# Mutational analysis of a nanobody against ribonuclease VapC

The site on ribonuclease VapC from Nostocales mixes charged and hydrophobic side chains across helices and loops. A binder must therefore cover nonpolar surface without leaving neighbouring charges buried and unpaired.

Target sequence: MRYLLDTNACIVYLNRPMSGVRRRLESLSPSDIAVCSVVKAELFYGAMRSHNPTRTLALQEAFLNNFVSLPFDDQAARIFGTIRAELGTLGTPIGPYDLQIAAIKSGE

Starting nanobody: QVQLVESGGGLVQAGGSLRLSCAASGSDIRDLISGWYRQAPGKQRELVAAINAFGRTEYADSVKGRFTLSRDNAKNTVYLQMNSLKPEDTAVYYCNVFSGLSYWGQGTQVTVSS

Backbone model:
Amino acid sequence: MRYLLDTNACIVYLNRPMSGVRRRLESLSPSDIAVCSVVKAELFYGAMRSHNPTRTLALQEAFLNNFVSLPFDDQAARIFGTIRAELGTLGTPIGPYDLQIAAIKSGE
Amino acid sequence: QVQLVESGGGLVQAGGSLRLSCAASGSDIRDLISGWYRQAPGKQRELVAAINAFGRTEYADSVKGRFTLSRDNAKNTVYLQMNSLKPEDTAVYYCNVFSGLSYWGQGTQVTVSS
Repeated sequence: MRYLLDTNACIVYLNRPMSGVRRRLESLSPSDIAVCSVVKAELFYGAMRSHNPTRTLALQEAFLNNFVSLPFDDQAARIFGTIRAELGTLGTPIGPYDLQIAAIKSGE
Repeated sequence: QVQLVESGGGLVQAGGSLRLSCAASGSDIRDLISGWYRQAPGKQRELVAAINAFGRTEYADSVKGRFTLSRDNAKNTVYLQMNSLKPEDTAVYYCNVFSGLSYWGQGTQVTVSS
């Protein structure tokens, strides 16, 4: 089973040199770690708002490029539509970014 | 590939000081998390001190206030200044660099006699 790295985990890793996230990642092979394009979009937005966007983006990419990258592709888009309709019927919607991440994960 | 070479270990009396060095090649240490682990006989390897790409340092509680981690980006080297050494600090100290993949040095022995 592949470990999917979420936005908060990436932020903790980048900000805290001694963290539970670091220990978790050290115990896994990079080929068992994935990051999706939606998480990357959130991180890159944060980099562009930072004190030093160029430096922050470079560090994010140096970290993220070690892992499997998962796109929000047509398969994920189809799964997204299904999940959104189901959650709407149940009255339990979630934010569109979280739903996109869930759709990518389901296609894995 | 990143290669790491540790130096500076040795035998020292309790209360003394040592400075460990870890020279890196194959990657720019300024962009990586780097630090020091130690392993005493019969124990698991433990993370002692680490510095991230933004220069933030953190320490295990057992060494806080006694050990200082620093980085010289021009020399691509990380240092561990160990002061007020105790017999409990006796271990093999390993330099570690992490960026999704861990790289390890061969270790340097630190022995603190009472």

All structures and binding outcomes were predicted by computation, and none was measured. Numbering is sequential along each chain, not by an antibody scheme. Mutated residues belong to the binder, and their contact partners to the target. Each variant was made from the working design, the best one so far.

## Glu58 to Trp, Phe98 to Tyr

Glu58 formed a salt bridge with target Arg16 and a hydrogen bond to the Met18 backbone, while Phe98 lay against Tyr13, Arg22, Leu25 and Glu26. There was reason to expect much weaker binding from the two mutations. No reliable pose emerged, and the lost charge pair was one possible cause.

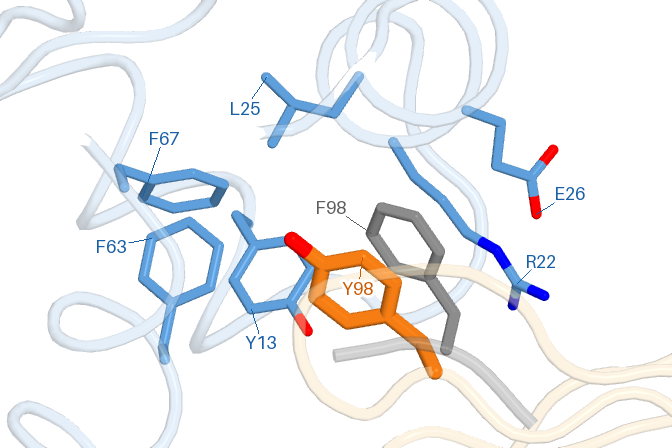
Phe98 to Tyr overlaid on the earlier pose near target Tyr13, Arg22 and Glu26, with the old side chain gray, the new one orange and the target blue. In every panel, a dashed line is a polar contact in that particular model; a bond that most other predictions lack is treated as absent in the text.

## Arg30 to Thr, Tyr59 to Ile, Phe98 to Tyr

Arg30 contacted target Arg55, Tyr59 grazed Met18, and Phe98 sat as before. With these mutations, predicted affinity fell steeply, and the binder could not be placed reliably. The recurrence of Tyr98 suggested a poorly tolerated hydroxyl, although it was never tested alone.

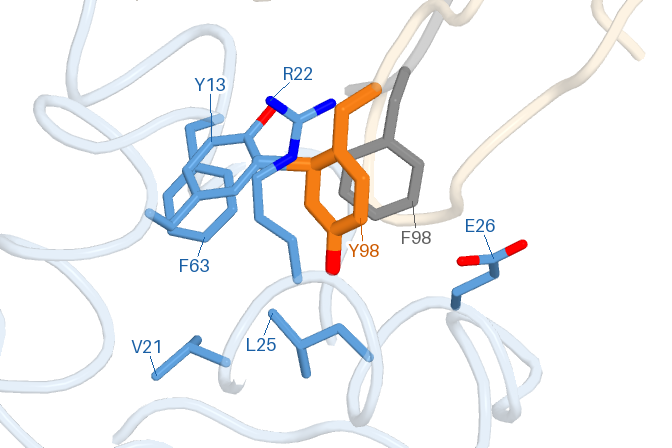
Phe98 to Tyr among target Tyr13, Arg22, Leu25 and Glu26.

## Asn52 to Ser, Phe98 to Ser, Gly100 to Ala

Asn52 hydrogen-bonded to the backbone of target Leu14 and Asn15, Phe98 covered Arg22 and Glu26, and Gly100 skimmed Pro30, Asn66 and Phe67. The variant was flagged as probably tighter in the model and became the working design.

Ser52 rested on Asn15 and Pro17, and Ser98 hydrogen-bonded to Arg22 and Glu26. Ala100 packed against Asn66 and Phe67, its backbone bonding to Tyr13. A small polar residue may have suited the charged pair better than a ring, but the contributions were not separable.

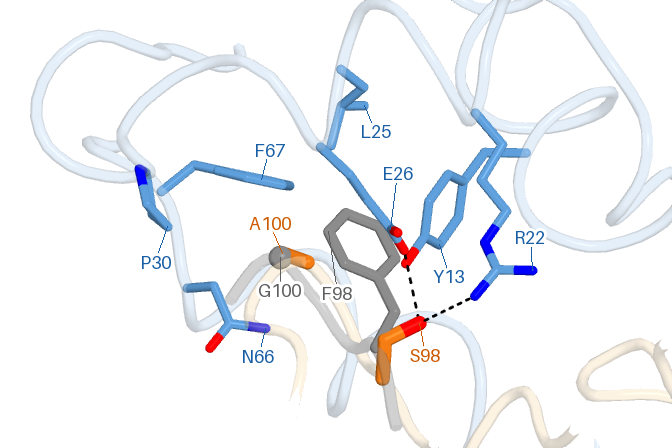
Gly100 to Ala and Phe98 to Ser with target Tyr13, Arg22, Glu26, Asn66 and Phe67.

## Asp31 to Leu, Ser98 to Gly, Ser102 to Asp

Asp31 paired with target Arg55, Ser98 bonded to Arg22 and Glu26, and Ser102 also bonded to Glu26. Much weaker binding was to be expected of this variant. Its pose was unresolved, but removing two hydroxyls and adding a carboxylate beside Glu26 was plausibly costly.

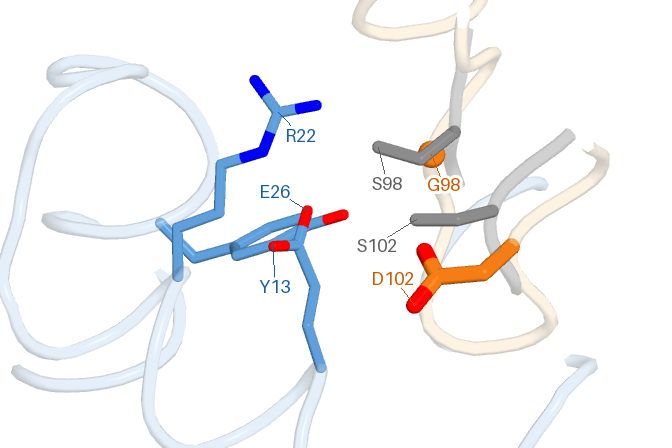
Ser98 to Gly and Ser102 to Asp near target Tyr13, Arg22 and Glu26.

## Ile33 to Trp, Tyr59 to Val

Binder Ile33 lay against target Tyr13 and Arg22, and Tyr59 hardly reached Met18. For a binder carrying both mutations, computed affinity dropped sharply. Trp33 engaged Pro17 and Arg22, and Val59 stayed peripheral. Backbone hydrogen bonds to target Arg55 and Leu14 disappeared, suggesting that the bulky indole displaced neighbouring loops.

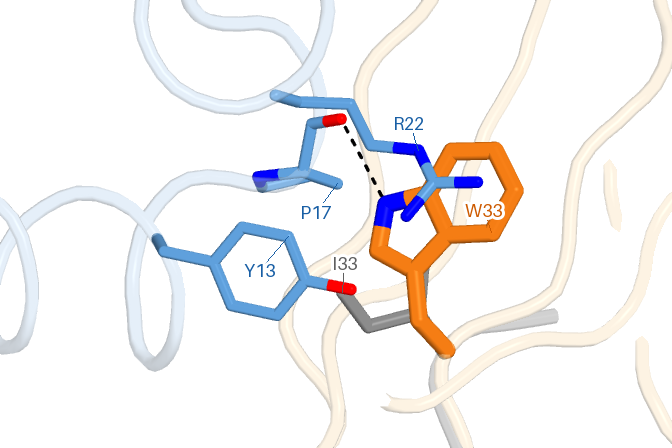
Ile33 to Trp beside target Tyr13, Pro17 and Arg22.

## Ser52 to Glu, Asn96 to Ser

Ser52 touched target Asn15 and Pro17, and Asn96 hydrogen-bonded to Arg22. The prediction marked this pair as probably far looser and gave no dependable pose. Glutamate may have been too large for its site, or serine too short to reach Arg22.

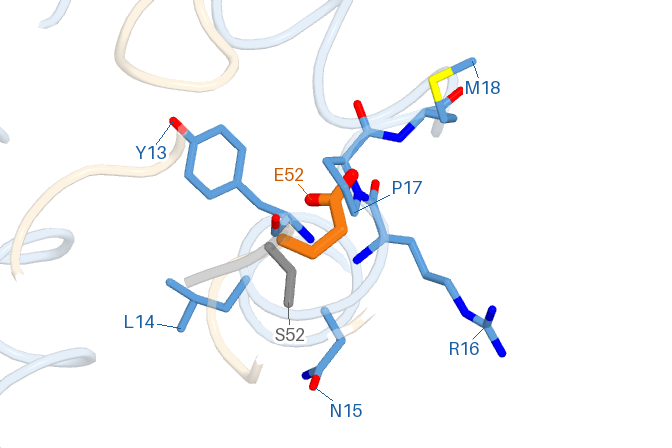
Ser52 to Glu overlaid on the earlier pose near target Asn15, Arg16 and Pro17.

## Glu58 to Leu, Leu101 to Ala

Glu58 engaged target Arg16, Pro17 and Met18, while Leu101 covered Pro30. There were grounds to expect much weaker binding. The complex was poorly defined, but leucine cannot supply glutamate's salt bridge or hydrogen bond, and alanine offers less packing surface.

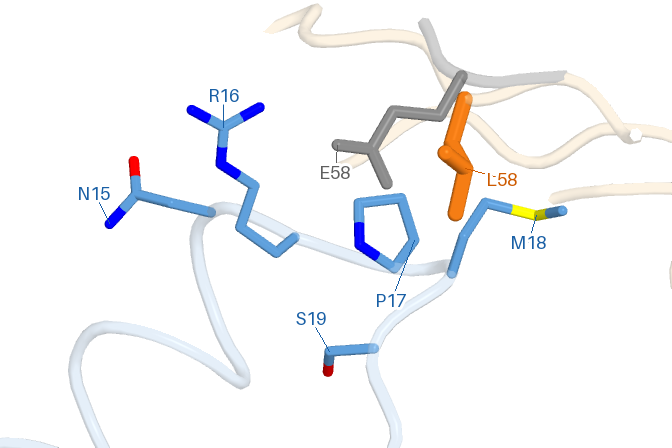
Glu58 to Leu overlaid on the earlier pose near target Arg16, Pro17 and Met18.

## Ser52 to Thr, Phe54 to Ser, Leu101 to Arg

Ser52 touched target Asn15 and Pro17, Phe54 nestled among Leu14, Asn15, Thr56 and Leu59, and Leu101 met Pro30. With all three mutations, modelled affinity fell greatly. Thr52 kept serine's contacts, but Ser54 only brushed Leu59, as Arg101 did Pro30. Lost hydrophobic packing was the likely cause.

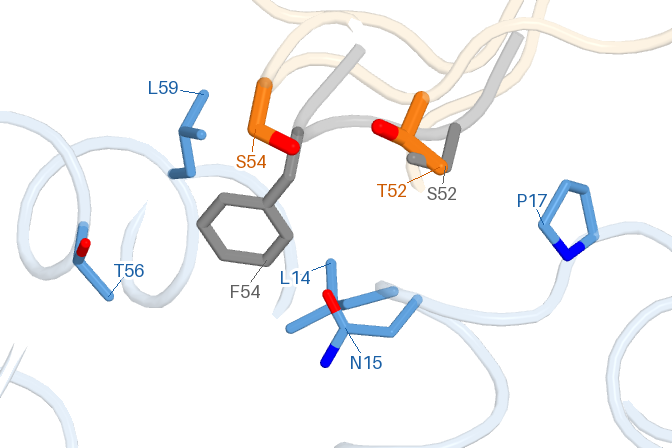
Ser52 to Thr and Phe54 to Ser near target Leu14, Asn15, Pro17 and Leu59.

## Phe54 to Met, Glu58 to Ser, Ser102 to His

Phe54 covered target Leu14 and Leu59, Glu58 paired with Arg16, and Ser102 bonded to Glu26. This variant was flagged as probably far looser in the model. No trustworthy pose was available to apportion the loss among the three sites.

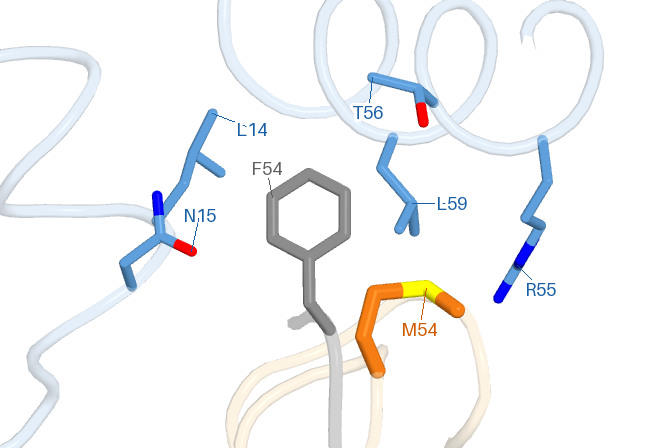
Phe54 to Met overlaid on the earlier pose near target Leu14, Thr56 and Leu59.

## Asp31 to Leu, Ala53 to Gly

Asp31 formed a salt bridge with target Arg55, and Ala53 shared a backbone hydrogen bond with Leu14. There was reason to expect stronger binding, and both mutations were carried forward.

Leu31 packed against Ala58 and Leu59, while the Gly53 backbone bonded to Arg55. Together these contacts may have outweighed the salt bridge. The earlier loss involving Leu31 thus probably arose from the accompanying mutations.

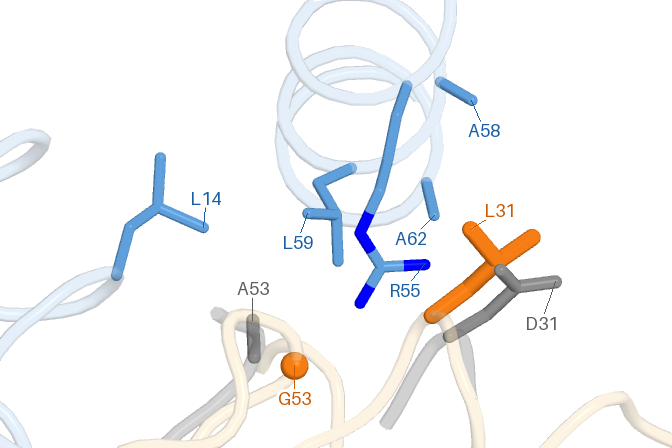
Asp31 to Leu and Ala53 to Gly with target Leu14, Arg55, Ala58 and Leu59.

## Ser52 to Arg, Phe54 to His, Asn96 to Gln

Ser52 rested on target Pro17, Phe54 on Leu14, Thr56 and Leu59, and Asn96 bonded to Arg22. A binder carrying these mutations was predicted to lose much of its affinity. Without a settled pose, crowding by Arg52 and the greater polarity of His54 remained conjectural causes.

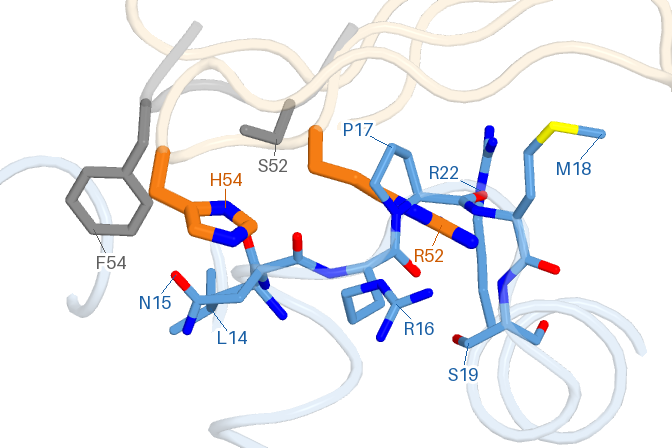
Phe54 to His and Ser52 to Arg overlaid on the earlier pose near target Leu14, Asn15, Arg16 and Pro17.

## Ile33 to Glu, Ala50 to Glu, Ser52 to Phe

All three original residues touched target Pro17, and binder Ile33 also met Tyr13 and Arg22. The prediction flagged the variant as probably much looser and left its placement uncertain. Two carboxylates and a large ring were presumably hard to fit around the proline.

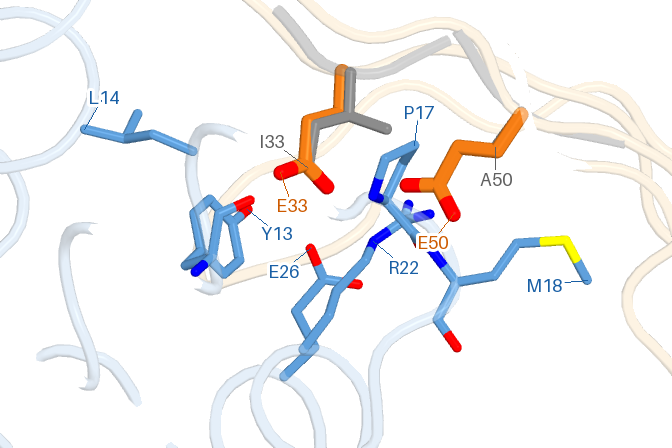
Ile33 to Glu and Ala50 to Glu overlaid on the earlier pose near target Tyr13, Pro17 and Arg22.

## Ile33 to Leu, Ala100 to Leu

Binder Ile33 touched target Tyr13, Pro17 and Arg22, while Ala100 bonded to Tyr13 and lay against Phe63, Asn66 and Phe67. Weaker binding was to be expected. Leu33 lost Pro17, and Leu100 reached Leu25, Glu26, Pro30 and the target's own Ile33 while leaving Phe63 and Asn66. Binder Ser98 lost its bond to Arg22, perhaps through crowding.

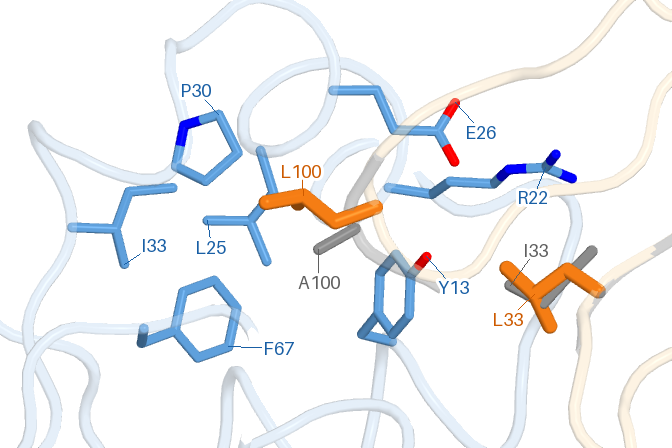
Ala100 to Leu and Ile33 to Leu among target Tyr13, Arg22, Leu25, Pro30 and Phe67.

## Arg30 to Asp, Ser98 to Ala

Arg30 sat near the like charge of target Arg55, and Ser98 hydrogen-bonded to Tyr13, Arg22 and Glu26. With both mutations, predicted affinity fell. Asp30 gained a salt bridge and a backbone bond to Arg55, but Ala98 scarcely reached serine's partners. The missing hydroxyl apparently cost more than the charge pair returned.

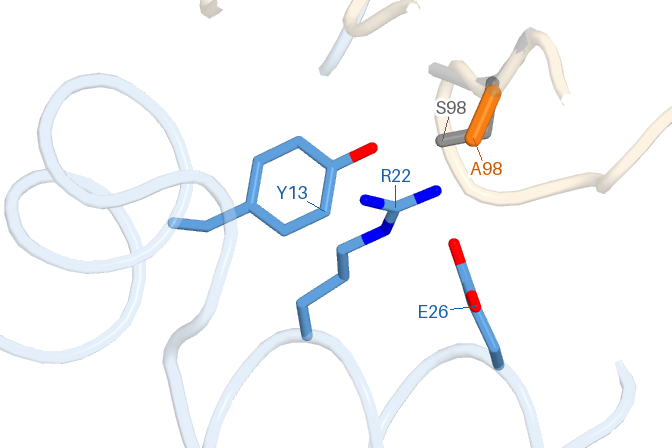
Ser98 to Ala beside target Tyr13, Arg22 and Glu26.

## Arg30 to Glu, Leu101 to Ile

Arg30 still faced target Arg55, and Leu101 covered Pro30. Flagged in the model as probably tighter, this variant became the working design. Glu30 formed a salt bridge and a backbone bond with Arg55, while Ile101 retained Pro30. Turning repulsion into attraction was the likely benefit, though neither mutation was isolated.

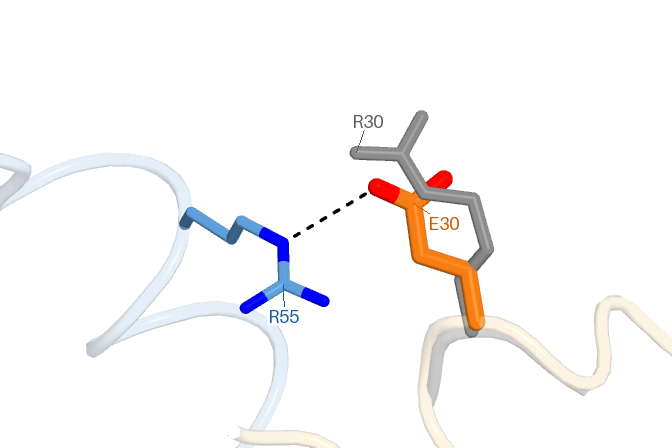
Arg30 to Glu beside target Arg55.

## Phe54 to Leu, Ser99 to Gly

Phe54 contacted target Leu14, Asn15, Thr56 and Leu59, while Ser99 bonded to Asn66 and the backbone of Ala62 and Phe63. There was reason to expect much weaker binding. Leu54 lost Thr56, and Gly99 exchanged serine's bonds for one to Tyr13, which binder Ala100 gave up. Either mutation could have been responsible.

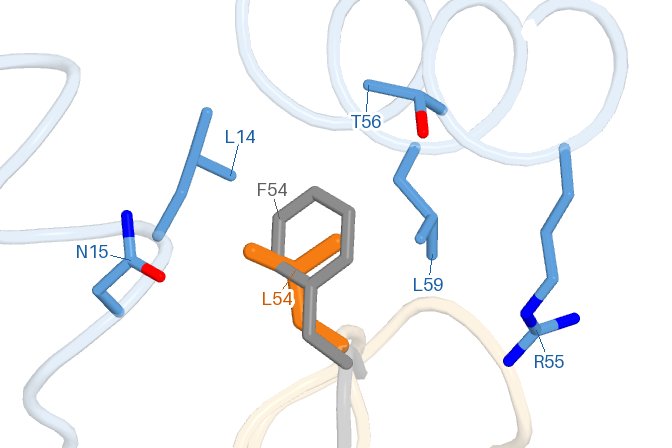
Phe54 to Leu among target Leu14, Asn15, Thr56 and Leu59.

## Phe54 to Asp, Asn96 to Gly

Phe54 occupied the same patch, and Asn96 bonded to target Arg22. For a binder with both mutations, computed affinity fell sharply. Asp54 only grazed Asn15 and Leu59, and Gly96 made no persistent contact. Lost packing and the lost hydrogen bond plausibly both contributed.

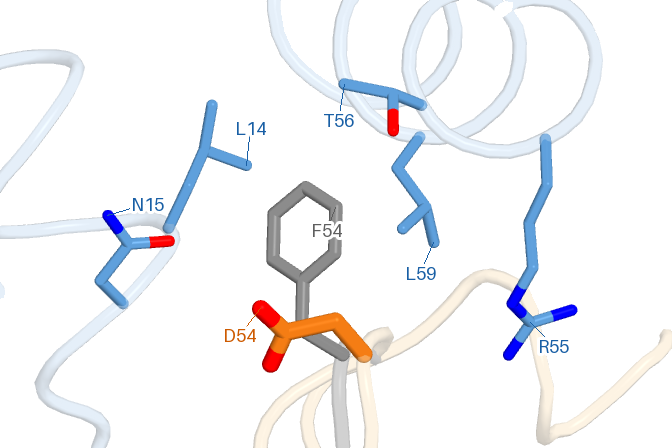
Phe54 to Asp among target Leu14, Asn15, Thr56 and Leu59.

## The final design and the preferences of the site

The best design overall combined Arg30 to Glu, Asp31 to Leu, Asn52 to Ser, Ala53 to Gly, Phe98 to Ser, Gly100 to Ala and Leu101 to Ile. It was predicted to bind far better than the starting nanobody, with a confidently modelled interface.

Final sequence: QVQLVESGGGLVQAGGSLRLSCAASGSDIELLISGWYRQAPGKQRELVAAISGFGRTEYADSVKGRFTLSRDNAKNTVYLQMNSLKPEDTAVYYCNVSSAISYWGQGTQVTVSS

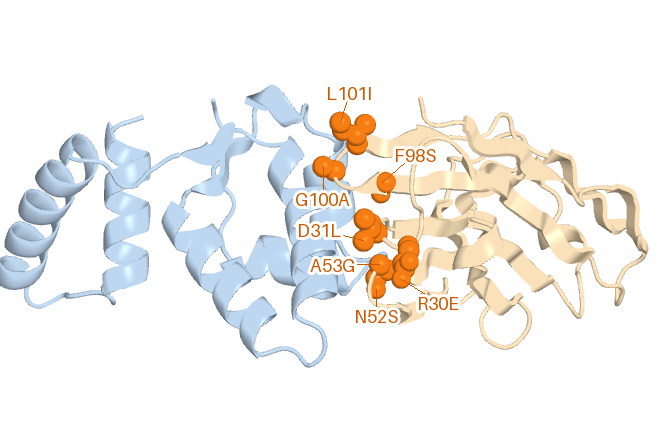
The final complex, with the target pale blue, the binder pale orange and side chains that differ from the start as orange spheres.

Because mutations came in groups, preferences at single positions were inferred. The predictions favored acidic binder residues opposite two target arginines: Glu30 at Arg55 and Glu58 at Arg16. Hydrophobic packing came from binder Phe54 on Leu14 and Leu59, Leu31 on Ala58 and Leu59, Ile33 on Tyr13, and Ile101 on Pro30. Around target Arg22 and Glu26, the favored partners were the neutral hydrogen-bonding residues Asn96, Ser98 and Ser102, while binder Ser99 held the backbone of a neighbouring helix. Small residues suited binder positions 50, 52, 53 and 100.

The predictions argued against replacing binder Phe54, Glu58 or Asn96, removing the hydroxyl at 98 or 99, placing bulk or charge at 33, 50 or 52, and enlarging Ala100.